# Tuning a nanobody against an ArsR family regulator

The target was a bacterial transcriptional regulator of the ArsR family.

Target sequence: MGRLIMAINDLSPQDFQKLARFFYVFSDPTRLKIITLLLNMEQQSRCVNNIAQQLNISQPSVSQQLRILKEAGLVKVKRDRQFYRYSINDNHVAELIRIGIEHITEQKGVQS

Starting nanobody: EVQLVESGGGLVQAGGSLRLSCVASGITSSSYNMAWYRQPPGNERDWVATIFIGEPGYADSVKGRFTVSRDNAKNTLYLQMNSLEPEDTATYYCWDGYYKIWGQGTLVTVSS

A model of the two together, with the target as the first chain:
């Protein structure tokens, strides 16, 4: 039995609502930048201040977006001494972003 | 195998300038997320500057004094450091967010 067919057969109608909400979180450019940056940041640098500085956006805006991502289960947070450090929750999130980036980069890379 | 090699560090008087280079070798595709970090003596490694999808970002402590740039044809990341202060004394490291690797570092010493 194929992996896709087995995964679909395990779903309920309510799971499609969850799946839609999952993809909707990725529809915001700022949230995409934060996720993509977190995938590429050095581990010890993944705090609100550093994210805000790297993206040139306010700390309150970053904090708000990280809260949305955490509530959606896409990022997790750990306390490290005096800092809260964020990371991508699992490989599925990272893979989805990587695939999307590869898709749009392939379109640009046709020139090279 | 991907490797990063920094160069351009040295001893400079306060108010002076240095240009650091980080040459990436063994890459199969251009990285869109490279960064400079620094480790002052006896301290942790701190973020300095990033090129993220072609856009530069800077730590507040270096904004206006440092300029990060990239020459994609040479696979080289640069850090132009102007108006250097003794607090800029550190080992400077290049980091590639796609391959998740560090260079070996180049020492910058700023004398008063």
């Amino acid at each position: 039995m194929g992996r896709l067919i087995m995964a679909i057969n395990d779903l309920s109608p309510q799971d499609f609502q969850k799946l839609a909400r999952f993809f909707y979180v990725f529809s915001d450019p700022t949230r995409l930048k934060i996720i993509t940056l977190l995938l590429n940041m050095e581990q010890q640098s993944r705090c609100v201040n550093n994210i805000a500085q790297q993206l040139n956006i306010s700390q309150p805006s970053v904090s708000q977006q990280l809260r949305i991502l955490k509530e959606a289960g896409l990022v997790k947070v750990k306390r490290d001494r005096q800092f809260y450090r964020y990371s991508i929750n699992d490989n599925h999130v990272a893979e989805l972003i990587r695939i999307g980036i590869e898709h749009i980069t392939e379109q640009k890379g046709v020139q090279s | 195998e991907v490797q990063l090699v920094e160069s351009g560090g040295g001893l400079v008087q306060a108010g002076g300038s240095l240009r650091l280079s980080c040459v990436a070798s063994g890459i199969t595709s251009s990285s869109y997320n490279m960064a400079w970090y620094r480790q002052p003596p006896g301290n942790e490694r701190d973020w300095v500057a990033t090129i993220f999808i072609g856009e530069p970002g800077y730590a507040d402590s270096v904004k206006g004094r440092f300029t990060v740039s990239r020459d994609n044809a040479k696979n080289t990341l640069y850090l132009q450091m102007n108006s250097l202060e003794p607090e800029d004394t550190a080992t400077y490291y290049c980091w590639d967010g796609y391959y998740k690797i560090w260079g070996q570092g180049t020492l910058v010493t700023v004398s008063s």

The site was mostly helical, mixing hydrophobic residues such as Leu37 and Ile101 with polar ones such as Asn40, Gln53 and Gln54, and taking in a loop at Met41 and Glu42. Numbering is sequential along each chain, with no antibody scheme.

All structures and binding effects here were computed, not measured. Each variant changed the incumbent, the best nanobody so far, and was compared with it.

## 1. S30G and Y99N

Neither Ser30 in CDR1 nor Tyr99 in CDR3 had steady contact with the target. The modelled interface improved, and this variant became the incumbent. The new residues made no steady contact either, so any benefit was probably indirect. Elsewhere, Tyr37 gained a hydrogen bond to the target's Glu42 backbone, and Asp60 settled against its Gln53.

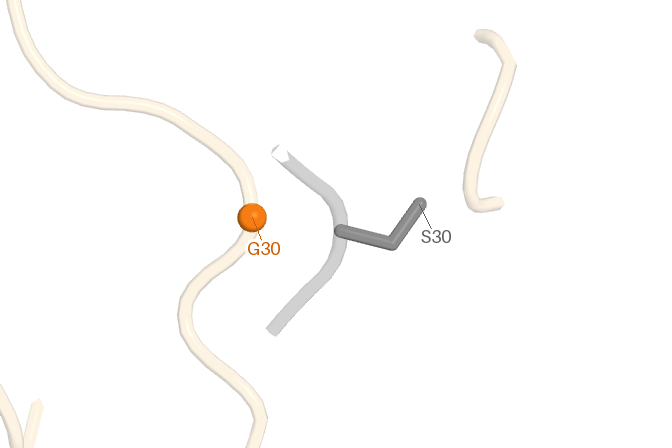
S30G, with no target residue near enough to draw; close-ups show old side chains gray, new ones orange and target residues blue. In every panel, a dashed line is a polar contact in that particular model; the text goes by what most predictions agree on, which may be fewer bonds.

## 2. T50L and K100R

Thr50 in CDR2 hydrogen-bonded to the target's Gln54. Lys100 in CDR3 bonded to the target's Leu39 backbone, near the like-charged Arg46. The calculation strongly disfavored the pair and found no reliable binding arrangement. Leucine cannot replace threonine's hydroxyl, which may have contributed.

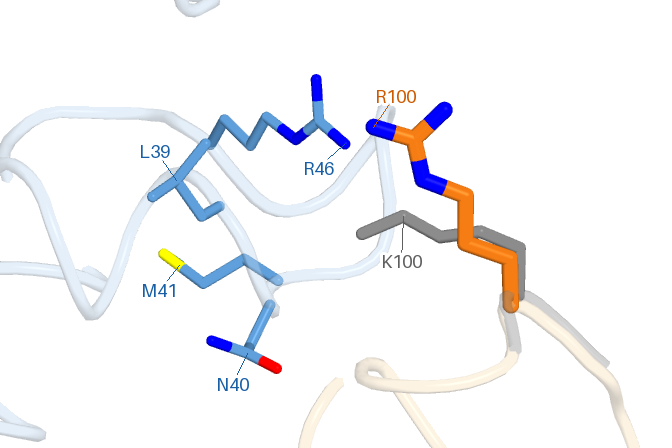
K100R overlaid on the earlier pose, with target Leu39, Asn40, Met41 and Arg46.

## 3. T50N and F52L

Thr50 bonded to Gln54, while Phe52, also in CDR2, lay against the target's Lys33, Thr36, Leu37 and Leu55. The predicted effect was negative. The new asparagine kept the bond, but leucine reached only Lys33 and Thr36, suggesting that it covered the hydrophobic patch less well. Glu55 gained a salt bridge to the target's Lys33, while Tyr37 and Asp60 lost some packing.

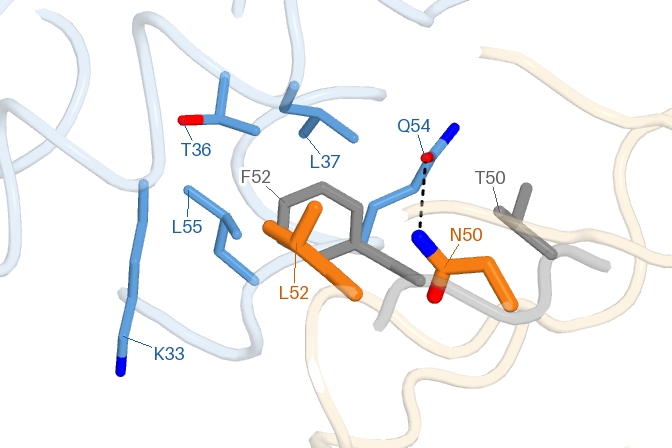
F52L and T50N, with target Lys33, Thr36, Leu37, Gln54 and Leu55.

## 4. A59S and G97L

Ala59 in CDR2 grazed the target's Gln53, and Gly97 in CDR3 brushed its Leu39 and Asn40. These changes were expected to hurt badly, and the model could not place the nanobody with confidence. Both added bulk where there may have been little room.

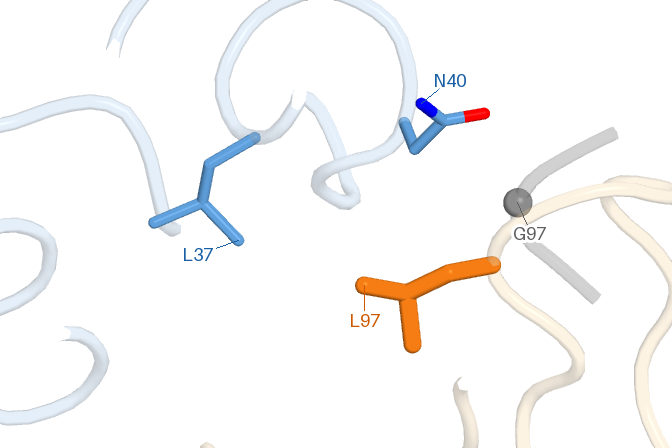
G97L, with target Leu37 and Asn40.

## 5. F52L and K100R

Phe52 covered the patch around the target's Leu37, and Lys100 bonded to its Leu39 backbone. The modelled interface deteriorated. Leu52 again missed both target leucines, and Arg100 lost the bond, only skimming Leu39 and Asn91. The nanobody shifted, gaining contacts that included the salt bridge to Lys33 but loosening Tyr37 from the target's Glu42. The gains apparently did not cover the losses.

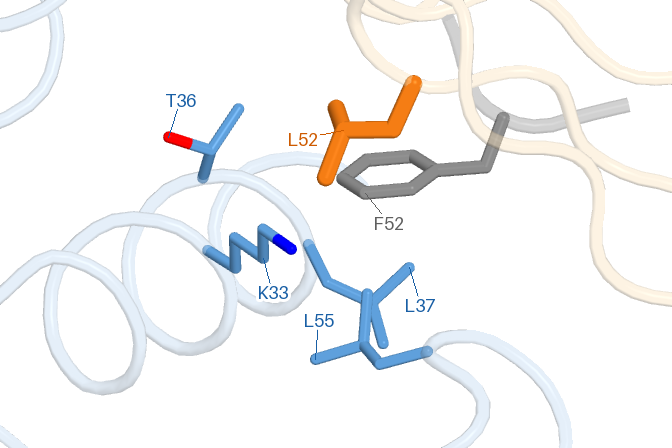
F52L, with target Lys33, Thr36, Leu37 and Leu55.

## 6. N33H and T50Y

Asn33 in CDR1 rested on the target's Asn40 and hydrogen-bonded to it, while Thr50 bonded to Gln54. The predicted effect was strongly negative, with no trustworthy complex. Rings replacing small polar side chains may have crowded the interface.

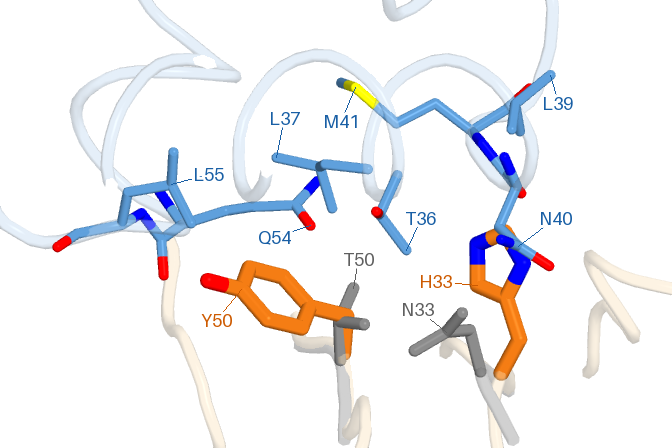
N33H and T50Y overlaid on the earlier pose, with target residues including Asn40, Met41 and Gln54.

## 7. A59Y and G97F

Ala59 and Gly97 had only glancing contacts, with the target's Gln53 and with its Leu39 and Asn40, respectively. The aromatic pair was heavily disfavored by the calculation, which left the binding position uncertain. As in variant 4, light contact may not have meant spare space.

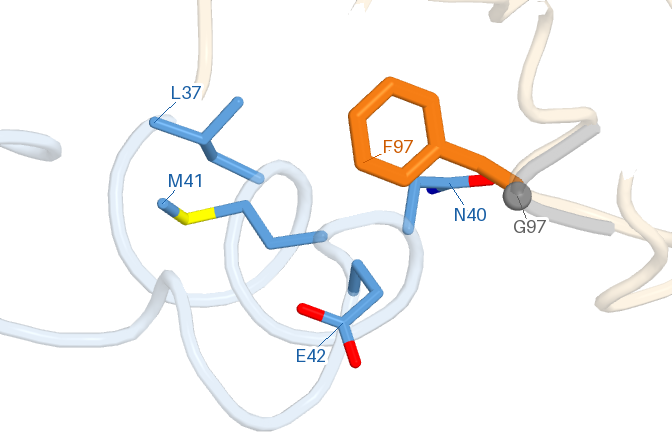
G97F overlaid on the earlier pose, with target Leu37, Asn40, Met41 and Glu42.

## 8. N33D and F52V

Asn33 bonded to the target's Asn40, and Phe52 spanned the Leu37 patch. The modelled interface deteriorated sharply, and no dependable arrangement emerged. Valine offers far less surface than phenylalanine, and aspartate's charge would be costly to bury; either could have mattered.

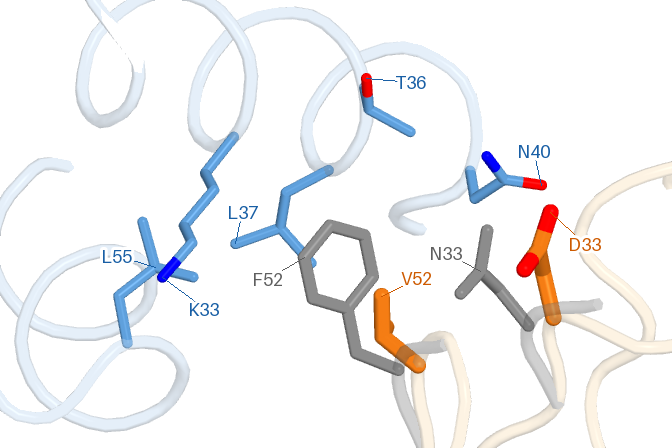
F52V and N33D overlaid on the earlier pose, with target Lys33, Thr36, Leu37, Asn40 and Leu55.

## 9. F52Y and G97M

Phe52 sat on the target's Leu37 patch, with Gly97 just touching its Leu39 and Asn40. The calculation came out firmly against this variant, giving no credible placement. Tyrosine's hydroxyl may have suited the hydrophobic patch poorly, or methionine may not have fitted where glycine did.

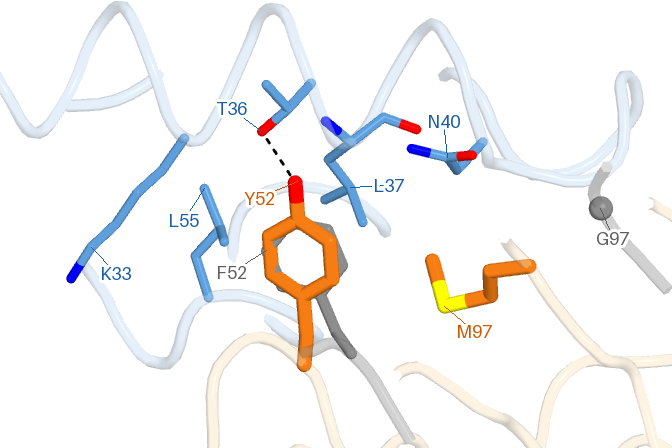
F52Y and G97M, with target Lys33, Thr36, Leu37, Asn40 and Leu55.

## 10. N33L and N99Y

Asn33 packed against and bonded to the target's Asn40. Asn99, here returned to tyrosine, had no steady partner. The modelled interface improved greatly, making this the incumbent.

Leu33 gave up the hydrogen bond but packed against both Asn40 and Met41, whose hydrophobic side chain suits leucine. Thr50 now packed against Gln54, while Phe52 lost the target's Leu55. Since Tyr99 still made no steady contact, Leu33 was the likelier source of the gain, though it was never tested alone.

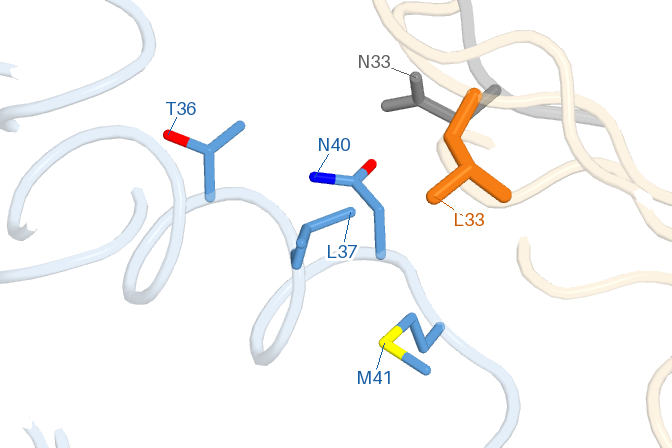
N33L, with target Thr36, Leu37, Asn40 and Met41.

## 11. G57E and A59V

In CDR2, Gly57 brushed the target's Gln54 and Ala59 its Gln53. A large penalty was predicted, and the complex could not be modelled reliably. This stretch may have needed small residues to lie close to the target helix.

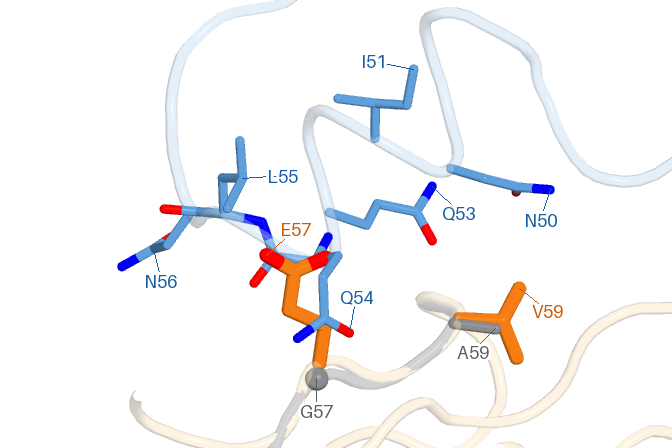
G57E and A59V overlaid on the earlier pose, with target residues including Asn50, Gln53 and Gln54.

## 12. E55L and G57S

Glu55 in CDR2 hydrogen-bonded through its backbone to the target's Gln54, which Gly57 touched lightly. The pair was expected to hurt severely, and no convincing complex formed. Leucine could in principle keep a backbone bond, so altered loop shape or the lost charge may have been responsible.

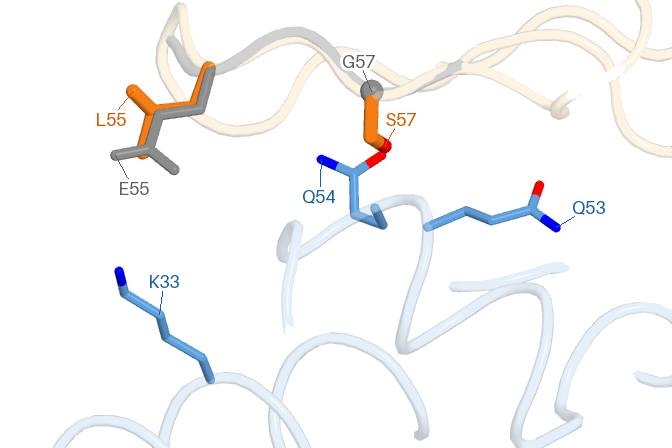
E55L and G57S overlaid on the earlier pose, with target Lys33, Gln53 and Gln54.

## 13. E55W and G57P

Glu55 and Gly57 met the target at Gln54, through a backbone bond and a faint contact. The predicted effect was steeply negative, leaving the nanobody without a clear position. Proline restricts the backbone and tryptophan is bulky, so either might have distorted CDR2.

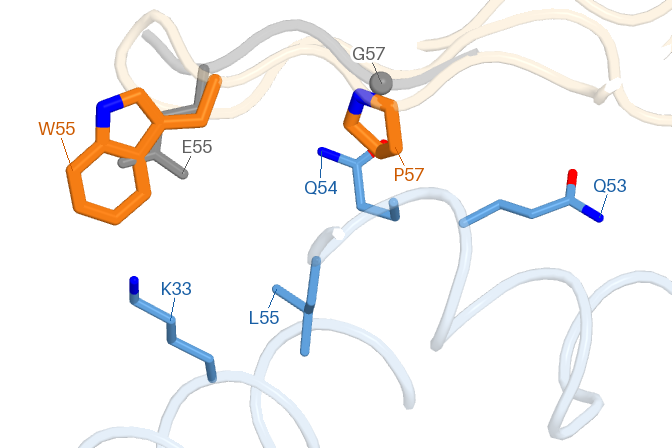
E55W and G57P overlaid on the earlier pose, with target Lys33, Gln53, Gln54 and Leu55.

## 14. Y32E and Y58H

Tyr32 in CDR1 leaned on the target's Ile101, while Tyr58 in CDR2 grazed its Gln53. The calculation disfavored the variant. His58 kept the light touch, but Glu32 had no steady partner. Losing aromatic packing on isoleucine probably outweighed new contacts made by Tyr37, Trp47 and Phe52.

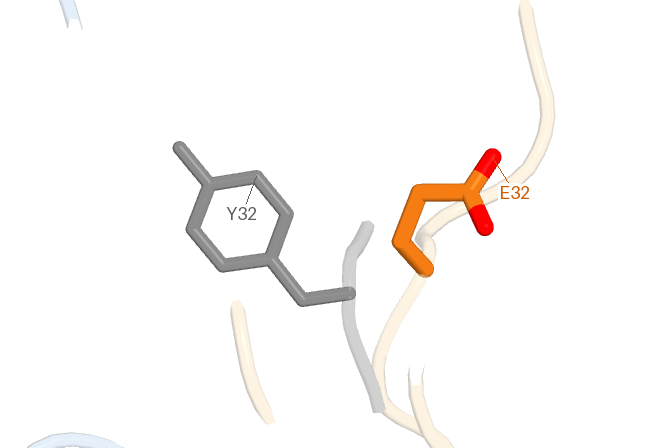
Y32E, with the old binder overlaid on the new pose and no target residue near enough to draw.

## 15. T50D and F52Y

Thr50 packed against the target's Gln54, and Phe52 against its Lys33, Thr36 and Leu37. The modelled interface deteriorated markedly, with no well-defined binding mode. Both changes added polarity, which may have been hard to accommodate at these packed positions.

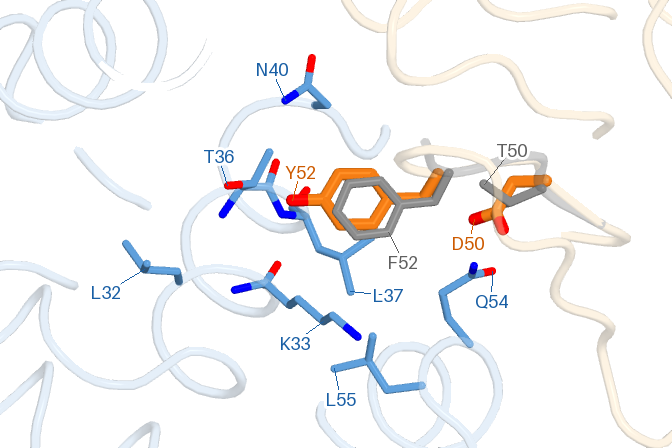
F52Y and T50D overlaid on the earlier pose, with target residues including Lys33, Thr36, Leu37 and Gln54.

## 16. Y32N and T50N

Tyr32 rested on the target's Ile101, and Thr50 on its Gln54. The predicted effect was very negative. Asn32 only skimmed Asn40 and Ile101, and Trp47 lost the target's Asn50. The new asparagine at 50 both packed against and bonded to Gln54, and Phe52 regained the target's Leu55. Losing the Tyr32 ring was again a plausible cause, though the contacts did not explain so large a drop.

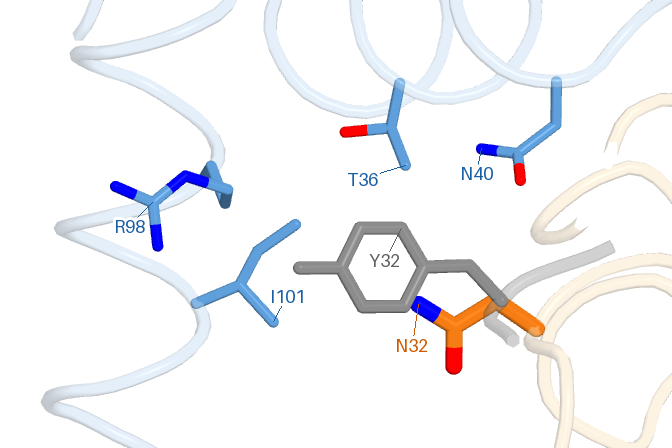
Y32N, with target Thr36, Asn40, Arg98 and Ile101.

## 17. G30S and E55L

Gly30 had no steady target contact, and Glu55 made its backbone bond to the target's Gln54. These changes were strongly disfavored, and the model settled on no reliable pose. Serine had been compatible with a modelled complex in the starting design, casting suspicion on E55L, perhaps through loss of negative charge near the target's Lys33.

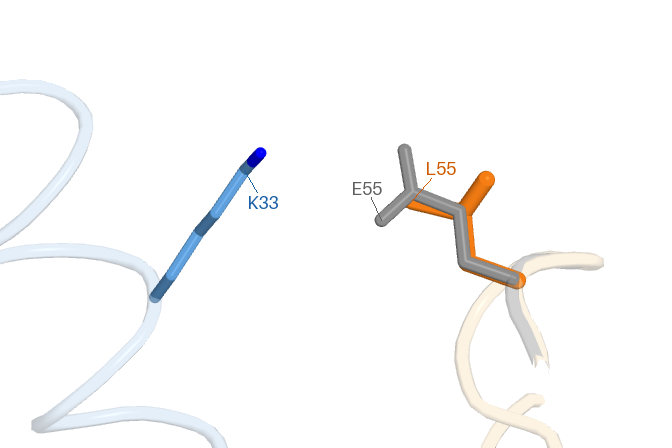
E55L overlaid on the earlier pose, with target Lys33.

## What the predictions favor for this target

The best design was variant 10, which differed from the start by S30G and N33L. It was predicted to be far better, with moderate confidence in its interface.

Final nanobody: EVQLVESGGGLVQAGGSLRLSCVASGITSGSYLMAWYRQPPGNERDWVATIFIGEPGYADSVKGRFTVSRDNAKNTLYLQMNSLEPEDTATYYCWDGYYKIWGQGTLVTVSS

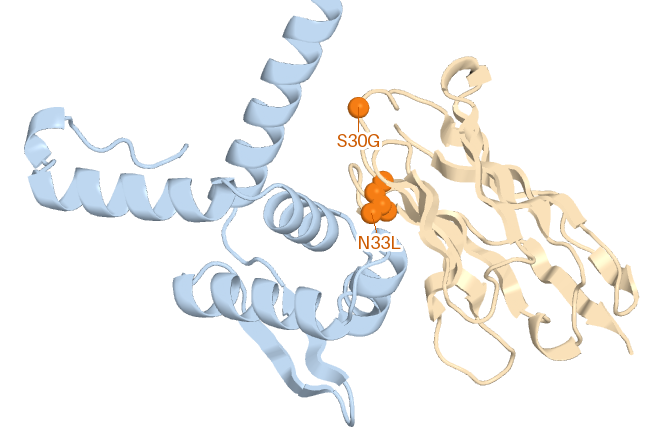
The final complex, with the target pale blue, the nanobody pale orange and changed side chains as orange spheres.

The predictions favored hydrophobic packing: leucine at nanobody position 33 against the target's Asn40 and Met41, phenylalanine at 52 over its Lys33, Thr36 and Leu37, and tyrosine at 32 on its Ile101. They also favored keeping compact Thr50 and Glu55 beside the target's Gln54, and Lys100 bonded to its Leu39 backbone.

Unchanged residues carried the rest. Tyr37, Trp95 and Trp102 gathered around the target's Glu42, with Tyr37 also bonding to Ser45 and Trp95 to the Asn40 backbone. Trp47 and Asp60 met the target around Gln53.

Because changes came in pairs, single-position lessons remained inferences. Still, the calculations argued against enlarging Gly57, Ala59 or Gly97, replacing Tyr32 or Phe52 with smaller or more polar residues, and putting bulk or charge at 50 or a hydrophobic residue at 55.